# Reading a helical minibinder against a bacterial kinase, one substitution at a time

The target is a serine/threonine protein kinase from Deinococcus, possibly a single domain of it.

Target sequence: MRLWPAALVLASAALAAPLTAYGNARFGYLVAAPAGLQAQRSPDNGDGQSWQSADGQVKVSVWGSHAPGVLNQATPAAWMAHSAQGWREQGARLTYRRLLPGAFVLSGFQKDGRIFYQKVLVRNGEEAAVLVVYPVARRAVWDRLAAQVASTLRWGQ

Starting binder, 67 residues: SQSEYQKKFDKLFLAIIDAIEKGDAKKAKKILKSKELKELFEKLDDGEKQRFLQRRPLIKSKIKKLE

Co-folded model of the target and the binder:
């Protein structure tokens, strides 16, 4: 069996990205967007939120969805396949796909050359999604930060 | 306003779903291809557009199975 290192001592300083919590009561999900992004006007119907950088080059969007029975999919893999097809129909190039318990991640390049990173939670005919879009020039920061934002997406119950 | 465009779009979306549930592929396809749906779609915010675009292949598949 694996043994842990004897005497391993790590620096105890934890660095947390400054994130601002968002909760959506209509669809029951939570996410945190990076501090410093400007929240845009939220829809009156309570159906999601978006944030963007002051120059508009970076965008974070979240949304929920109830899938009526005719749109419901039996597995996260089936949901991922339809989302991936939707991206391909938009002219996107997918470079990363990951299936997780009750979730999936898709990432790649939009038609306009920007990078997208999307995580989707799926349960009982429902989905909750976060999408981060950023230019290639900002990869040094946003490759990691997009994954961090996506990791905060969870069901609130 | 933006909320009014979303409400009108959602109404058409639900009409597509209702037509599919009733087995009326012709009506569902007509609404899906309508100028009104396309014009309302272009007024949605980015997240709302993506939600629809990622559902659209499944909607097309369901309509095709009814034909």
């Amino acid at each position: 069996m694996r043994l842990w290192p004897a005497a391993l001592v790590l620096a105890s300083a934890a660095l947390a990205a400054p994130l601002t919590a968002y909760g959506n009561a209509r669809f029951g999900y939570l996410v945190a967007a990076p501090a410093g992004l400007q929240a845009q006007r939220s829809p009156d119907n309570g159906d999601g939120q978006s944030w963007q950088s002051a120059d508009g080059q970076v965008k974070v969007s979240v949304w929920g969805s109830h899938a009526p029975g005719v749109l419901n999919q039996a597995t996260p893999a089936a949901w991922m396949a339809h989302s991936a097809q939707g991206w391909r129909e938009q002219g996107a190039r997918l470079t990363y796909r990951r299936l997780l318990p009750g979730a999936f991640v898709l990432s790649g390049f939009q038609k306009d050359g920007r990078i997208f990173y999307q995580k989707v939670l799926v349960r009982n005919g429902e989905e909750a999604a976060v999408l981060v879009v950023y230019p290639v020039a900002r990869r040094a920061v946003w490759d990691r930060l997009a994954a961090q934002v996506a990791s905060t997406l969870r069901w609130g119950q | 306003s933006q909320s009014e465009y979303q409400k009108k779009f959602d109404k058409l979306f639900l009409a597509i779903i209702d037509a599919i549930e009733k087995g009326d592929a012709k009506k569902a396809k007509k609404i899906l291809k309508s100028k009104e749906l396309k014009e309302l779609f272009e007024k949605l915010d980015d997240g709302e557009k993506q939600r629809f675009l990622q559902r659209r292949p499944l909607i097309k598949s369901k309509i095709k199975k009814l034909e």

Every structure and every outcome below is computed by a model that scores predicted interfaces; none of it is measured.

1. The first variant carries Q54Y, in the binder's helix 4, and scores below the starting design, which serves as the first running best. Gln54 hydrogen-bonds to the target's Ser83 and Gln118 and also rests against Ser83 and Trp87. Tyr54 touches Trp63, Ser83 and Glu127 instead, and both hydrogen bonds disappear. Nearby, binder Gln50 loses its hydrogen bond to the target's Gln90. The likely reason is that the added aromatic contact does not repay the lost polar ones. The starting design stays the running best.

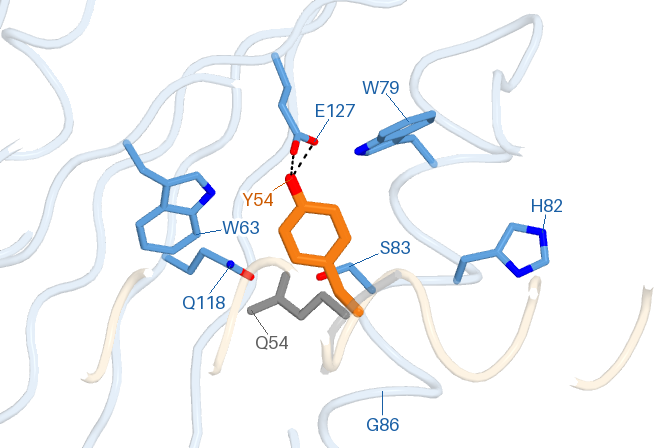
Q54Y in close-up, with the old side chain in gray, the new one in orange and target residues, including Trp63, Ser83, Gln118 and Glu127, in blue. In every panel, a dashed line is a polar contact in that particular model; the text counts only contacts that most of the models share.

2. The next variant tests Q54W at the same position, and it too is inferior by the score. Trp54 reaches a broader set of target residues: Ser83, Gln118, Val120, Glu127 and Ala129. Yet the hydrogen bonds that Gln54 makes to Ser83 and Gln118 are gone, as they are with tyrosine. More surface contact is apparently not enough here, perhaps because these polar target side chains are better served by a polar partner. The starting design is kept.

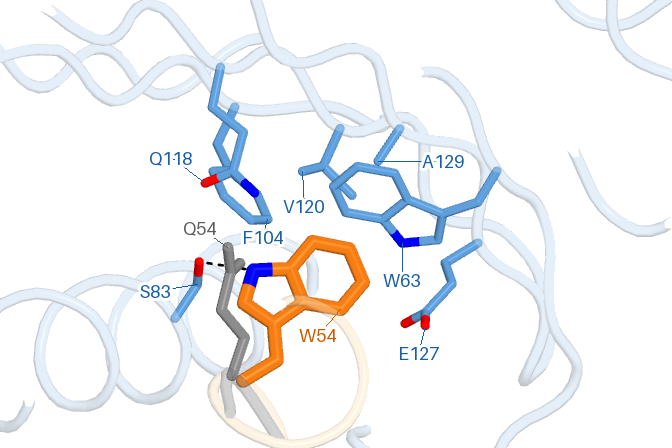
Q54W beside the target's Ser83, Gln118, Val120, Glu127 and Ala129.

3. This variant pairs R51K with L58H, both in helix 4, and the pair is predicted to be severely damaging. Arg51 forms a salt bridge with the target's Asp47, lies against Trp63 and Ser65, and hydrogen-bonds to the backbone of Gly64. Leu58 sits among Leu71, Gln73 and His82. The model finds no reliable placement for either new side chain, so there are no new contacts to compare. Lysine keeps the positive charge but has fewer hydrogen-bonding groups, while histidine is more polar than leucine; either change could contribute, and the pair cannot say which matters more. Neither is carried forward.

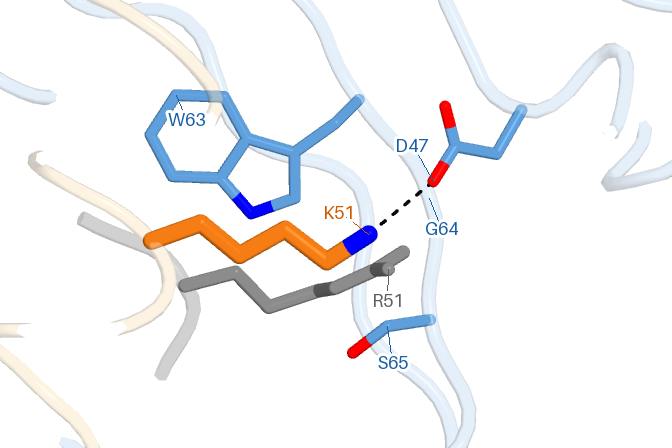
R51K near the target's Asp47, Trp63, Gly64 and Ser65.

4. R55N shortens another helix 4 side chain, and the variant falls far below the running best. Arg55 hydrogen-bonds to the target's Ser65 and to the backbone of His66, on a strand. Asn55 has no dependable predicted position, so its own contacts are unknown. Asparagine can still form hydrogen bonds, but it is much shorter and carries no charge, which may leave it unable to do arginine's job. The starting design remains in place.

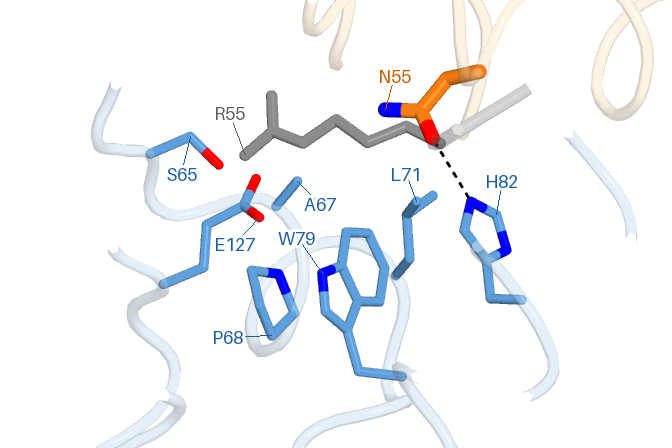
R55N with the surrounding target residues, among them Ser65, Leu71, Trp79 and Glu127.

5. Here R55Y is combined with P57L, and the double variant is expected to be a much weaker binder. Arg55 supplies the hydrogen bonds to Ser65 and His66 just described, while Pro57 lies against Gln85 and Gly86 on a target helix. Neither replacement is placed with confidence. Tyrosine brings size and aromaticity but not arginine's charge, a plausible handicap at position 55. What P57L adds to the loss cannot be separated out. Both substitutions are dropped.

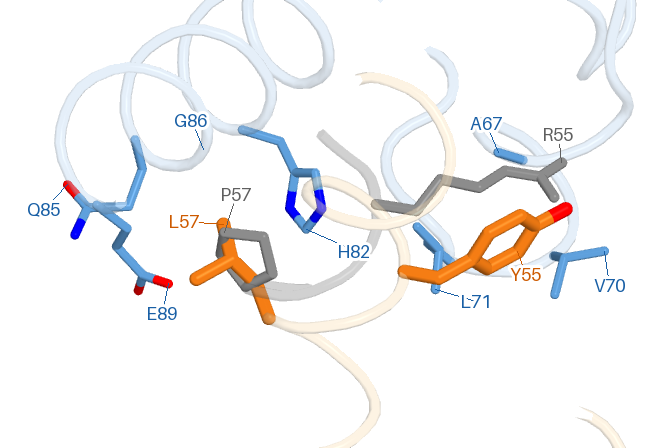
R55Y and P57L, near target residues including Leu71, Gln85, Gly86 and Glu89.

6. P57N and L58F come together in this variant, which scores far below the running best. In the starting design, Pro57 contacts the target's Gln85 and Gly86, and its neighbor Leu58 contacts Leu71, Gln73 and His82. The predicted interface is too uncertain to show where Asn57 or Phe58 would go. One possibility is that the larger phenylalanine does not fit where leucine does, but the polar asparagine next door could equally be at fault. The starting design is retained.

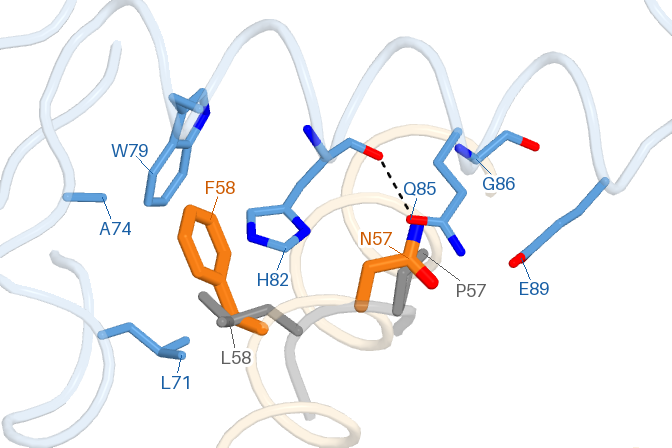
P57N and L58F, with target residues including Leu71, His82, Gln85 and Gly86.

7. L58F returns, this time with I20V in helix 1, and the combination is predicted to reduce affinity by a large margin. Ile20 touches the target's loop residue Val70; Leu58 has the contacts with Leu71, Gln73 and His82 noted above. Once more, neither new side chain has a trustworthy placement. Valine is only slightly smaller than isoleucine and equally nonpolar, so L58F looks the more suspect of the two, though no variant tests either alone. The running best does not change.

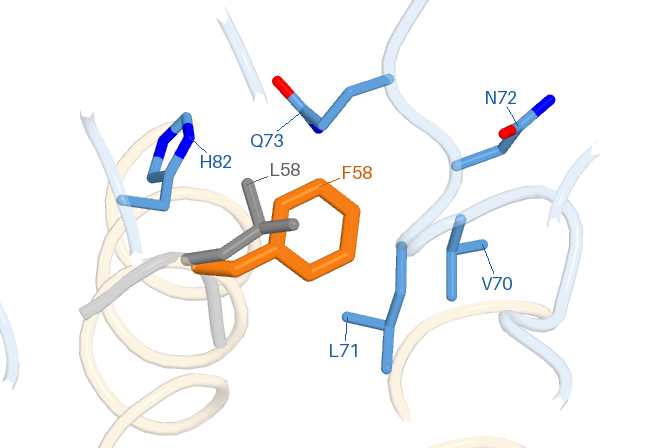
L58F laid onto the earlier design's pose, near the target's Val70, Leu71, Gln73 and His82.

8. This variant joins I17W in helix 1 to G47F in helix 4, and it is inferior to the running best by the score. Ile17 contacts the target's Pro68, Val70 and Leu71; Trp17 keeps only Val70, and neighboring Ile20 loses its own contact with Val70. Gly47, which has only slight contact with Ser61 and Trp63, becomes a phenylalanine that meets Pro43, Asp47, Gly48 and Trp63. Arg55 also gains contact with Trp79. The bulky tryptophan may disturb the helix 1 side, but the two effects are not isolated here. Neither substitution is kept.

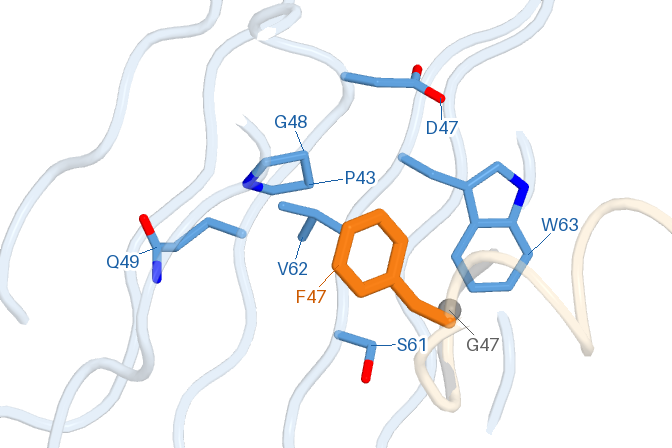
G47F beside the target's Pro43, Asp47, Gly48 and Trp63.

9. Q2D, near the start of helix 1, is paired with P57L, and the variant is expected to be a far weaker binder. Gln2 lies against the target's Arg41, and Pro57 against Gln85 and Gly86. No confident contacts are available for Asp2 or Leu57. An aspartate near an arginine is not an obvious charge problem, so the contacts offer no clear explanation, and the pair leaves the blame unassigned. The starting design continues as the running best.

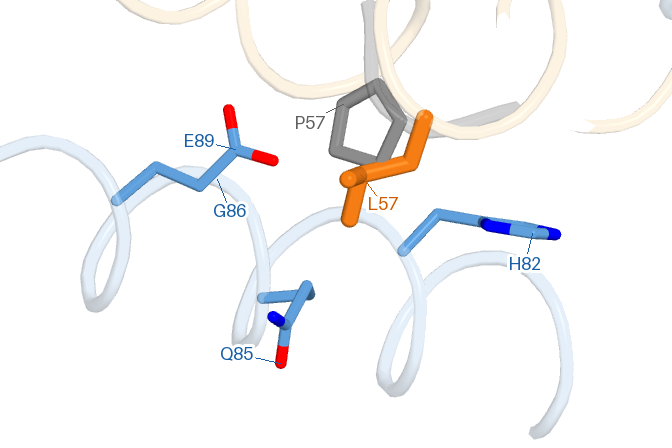
P57L near the target's His82, Gln85, Gly86 and Glu89.

10. R55E reverses the charge at position 55, and the model rates it as strongly damaging. Arg55's hydrogen bonds to Ser65 and to the backbone of His66 are the contacts at stake, and Glu55 has no dependable placement to show what replaces them. Arginine is long and positive; glutamate is shorter and negative. Since R55N also scores far lower on its own, losing arginine's particular combination of reach and charge is a reasonable explanation. The substitution is not adopted.

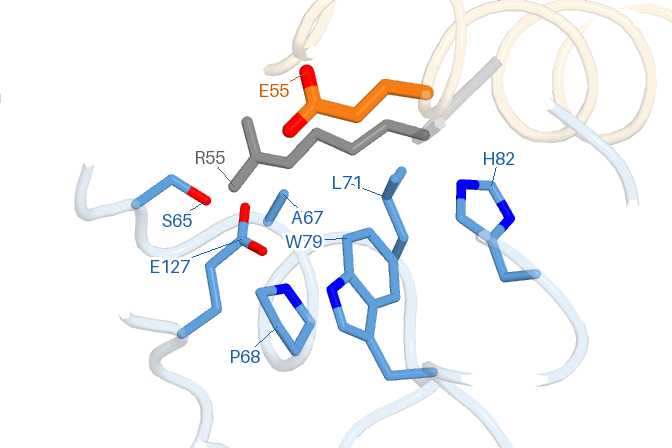
R55E with nearby target residues, including Ser65, Pro68, Trp79 and Glu127.

11. E48Q, in helix 4, removes a negative charge, and the variant is predicted to be advantageous. Glu48 sits close to the target's Asp47, which is also negative. Gln48 instead touches Pro43 and hydrogen-bonds to the backbone of Asp47. Elsewhere, binder Gln6 gains contact with Asn45, while binder Asp45 meets Pro43 and hydrogen-bonds to Ser50. Relief from the repulsion between like charges is the simplest reading. E48Q is carried forward, and this variant becomes the running best.

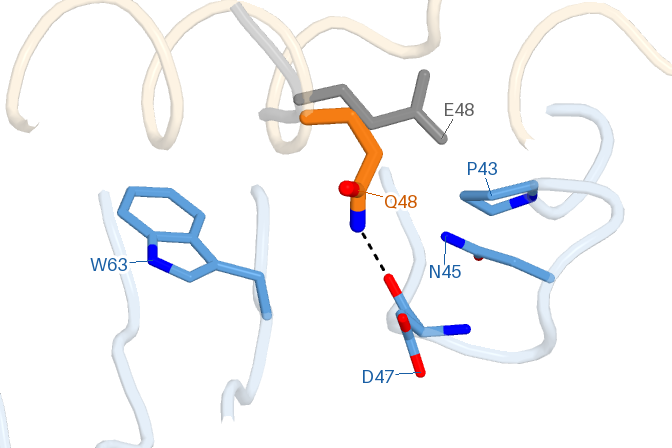
E48Q near the target's Pro43, Asn45, Asp47 and Trp63.

12. Built on that design, Q50M gives a variant that scores far below the running best. Gln50 contacts the target's Trp63, Trp87 and Leu131 and hydrogen-bonds to Gln90. Met50 keeps all three nonpolar neighbors but cannot make the hydrogen bond. Some contacts appear elsewhere, such as binder Phe13 with Pro68, while others go, including Gln54 with Trp87. The missing polar link to Gln90 is a likely part of the cost. Gln50 stays.

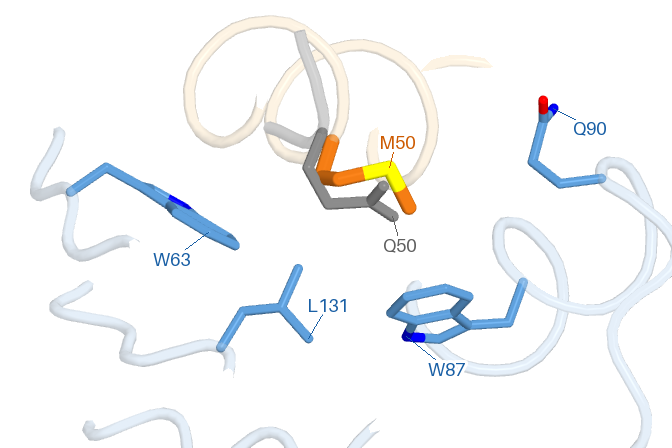
Q50M among the target's Trp63, Trp87, Gln90 and Leu131.

13. G47F is now tried by itself on the running best, which already holds E48Q, and the variant is superior by the score. Gly47 has only faint contact with Ser50, Ser61 and Trp63. Phe47 meets the target's Pro43, Asp47, Gly48 and Trp63. There is a price: Gln48 no longer touches Pro43, Gln6 loses Asn45, and binder Asp45 loses its hydrogen bond to Ser50. The large aromatic side chain probably fills space that glycine leaves open. G47F joins E48Q in the new running best.

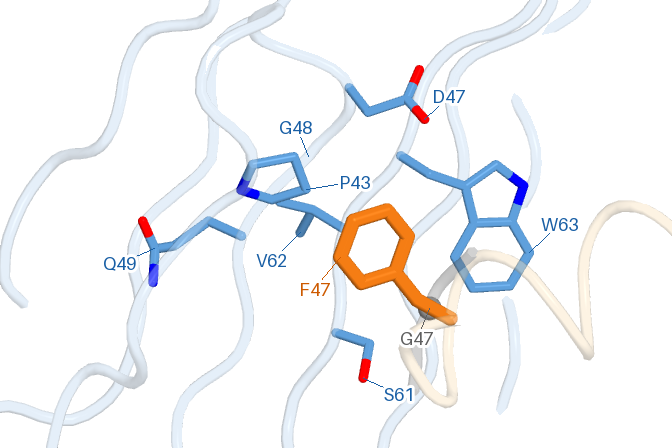
G47F, alone on the running best, near the target's Pro43, Asp47, Gly48 and Trp63.

14. F13L and I17V, both in helix 1, are made together, and the pair is expected to enhance affinity. Phe13 touches the target's Pro68 and Leu71, whereas Leu13 has no lasting contact. Ile17 reaches Pro68, Val70 and Leu71, but Val17 keeps only Leu71. In exchange, Leu14 now meets Pro68, Ser3 meets Asn45 and Arg55 meets Leu71, although Arg55 gives up a salt bridge with Glu127. The smaller side chains may let the helix settle differently, but the contacts do not settle the matter, nor do they divide the credit. Both substitutions are carried forward.

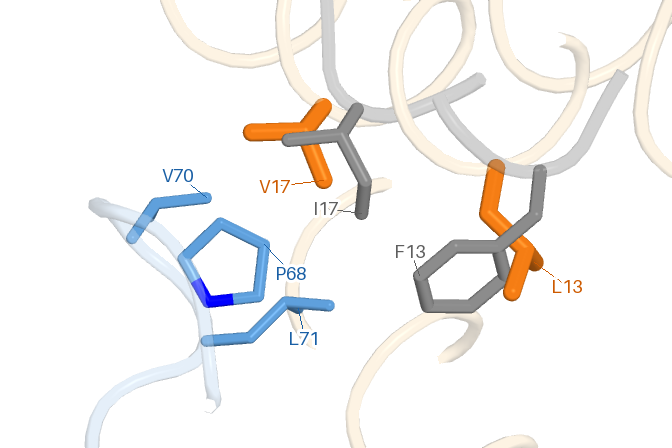
F13L and I17V facing the target's Pro68, Val70 and Leu71.

15. Q50Y revisits helix 4's position 50, and the variant is predicted to bind far more weakly than the running best. Gln50 contacts Trp63 and Trp87 and hydrogen-bonds to Gln90. Tyr50 retains Trp87, adds Leu131 and hydrogen-bonds to Gln110, but loses both Trp63 and Gln90. Ser3 and Gln48 also lose hydrogen bonds, to Asp44 and Asp47. As with methionine, the bond to Gln90 is missing, so a new polar contact elsewhere does not seem to replace it. Gln50 is retained.

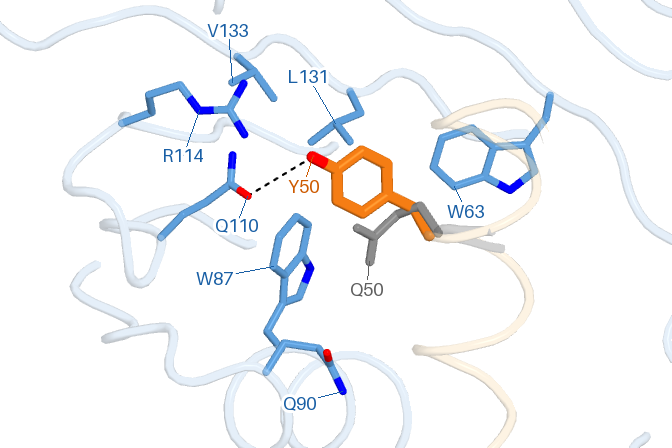
Q50Y near the target's Trp63, Trp87, Gln90, Gln110 and Leu131.

16. F47G restores glycine at position 47 while leaving the other accepted substitutions in place, and the variant scores below the running best. Phe47 contacts Pro43, Asp47, Gly48, Gln49 and Trp63; Gly47 is left with marginal contact to Ser61 and Trp63. Ser3 and Gln48 lose their hydrogen bonds to Asp44 and Asp47, and binder Asp10 comes near the like-charged Asp47. The lost aromatic bulk is the most direct explanation, in keeping with the gain when G47F is made alone. Phe47 stays.

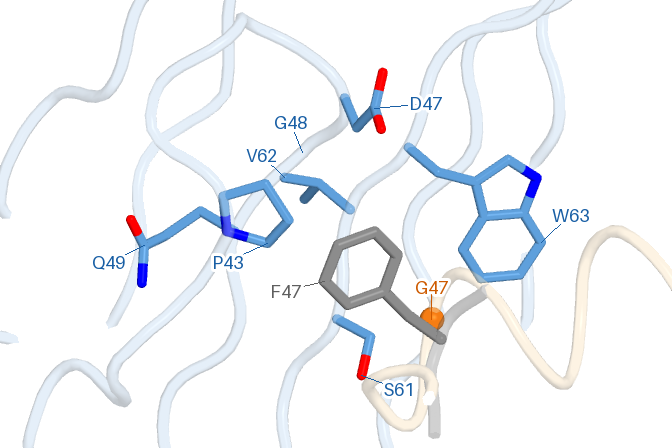
F47G near the target's Pro43, Asp47, Gly48, Gln49 and Trp63.

17. L53F enlarges a nonpolar side chain in helix 4, and it is predicted to be damaging. Leu53 lies against the target's Gln90, and Phe53 does the same, so the direct contact hardly explains the result. What does change nearby is that Gln50 loses its hydrogen bond to Gln90, while Val17 gains contact with Pro68. The bulkier ring may disturb its polar neighbor, though that is only an inference. Leu53 is kept.

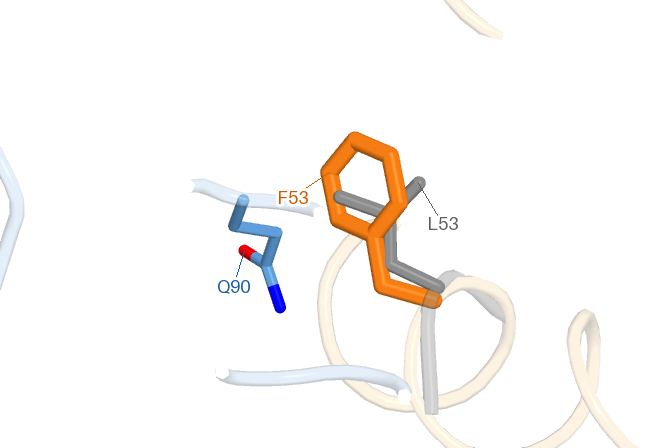
L53F beside the target's Gln90.

The overall best is therefore the variant from the fourteenth paragraph, carrying E48Q, G47F, F13L and I17V. It is predicted to be a far stronger binder than the starting design, and its modelled interface is confident.

Final binder sequence: SQSEYQKKFDKLLLAIVDAIEKGDAKKAKKILKSKELKELFEKLDDFQKQRFLQRRPLIKSKIKKLE

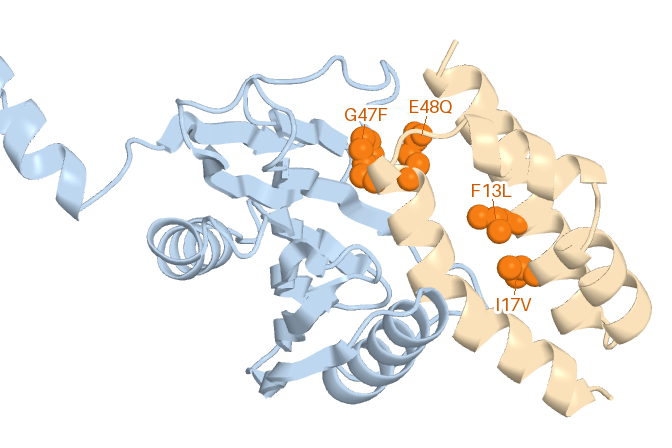
The whole final complex, with the target in pale blue, the binder in pale orange and the side chains that differ from the start as orange spheres.

What does this target want from a binder? The predictions favor a helix 4 that combines specific polar contacts with well-placed bulk. Position 50 wants glutamine, which pairs with the target's Gln90 beside Trp63 and Trp87; methionine and tyrosine both score far lower. Position 54 also favors glutamine, for Ser83 and Gln118, over large aromatics. Position 55 favors arginine: asparagine and glutamate each fail badly alone, and tyrosine fails in a pair.

Near the target's Asp47, the predictions favor a neutral, polar glutamine at position 48 over a negative glutamate. Next to it, position 47 rewards phenylalanine against Pro43 and Trp63, a preference supported by both adding and removing it. Position 53 suits leucine better than phenylalanine.

Other lessons are less certain. Arg51, Pro57 and Leu58 make sensible contacts, but their replacements were tested only in combinations, so keeping them is the cautious choice. Facing the loop at Pro68 to Leu71, helix 1 appears to favor modest nonpolar side chains: leucine at 13 and valine at 17 help as a pair, while tryptophan at 17 appears only in a losing one. Asp46 and Lys60 form salt bridges with the target's Lys59 and Glu89, but neither was varied. Above all, the predictions advise against trading a specific hydrogen bond for sheer size, and against placing negative charge beside Asp47.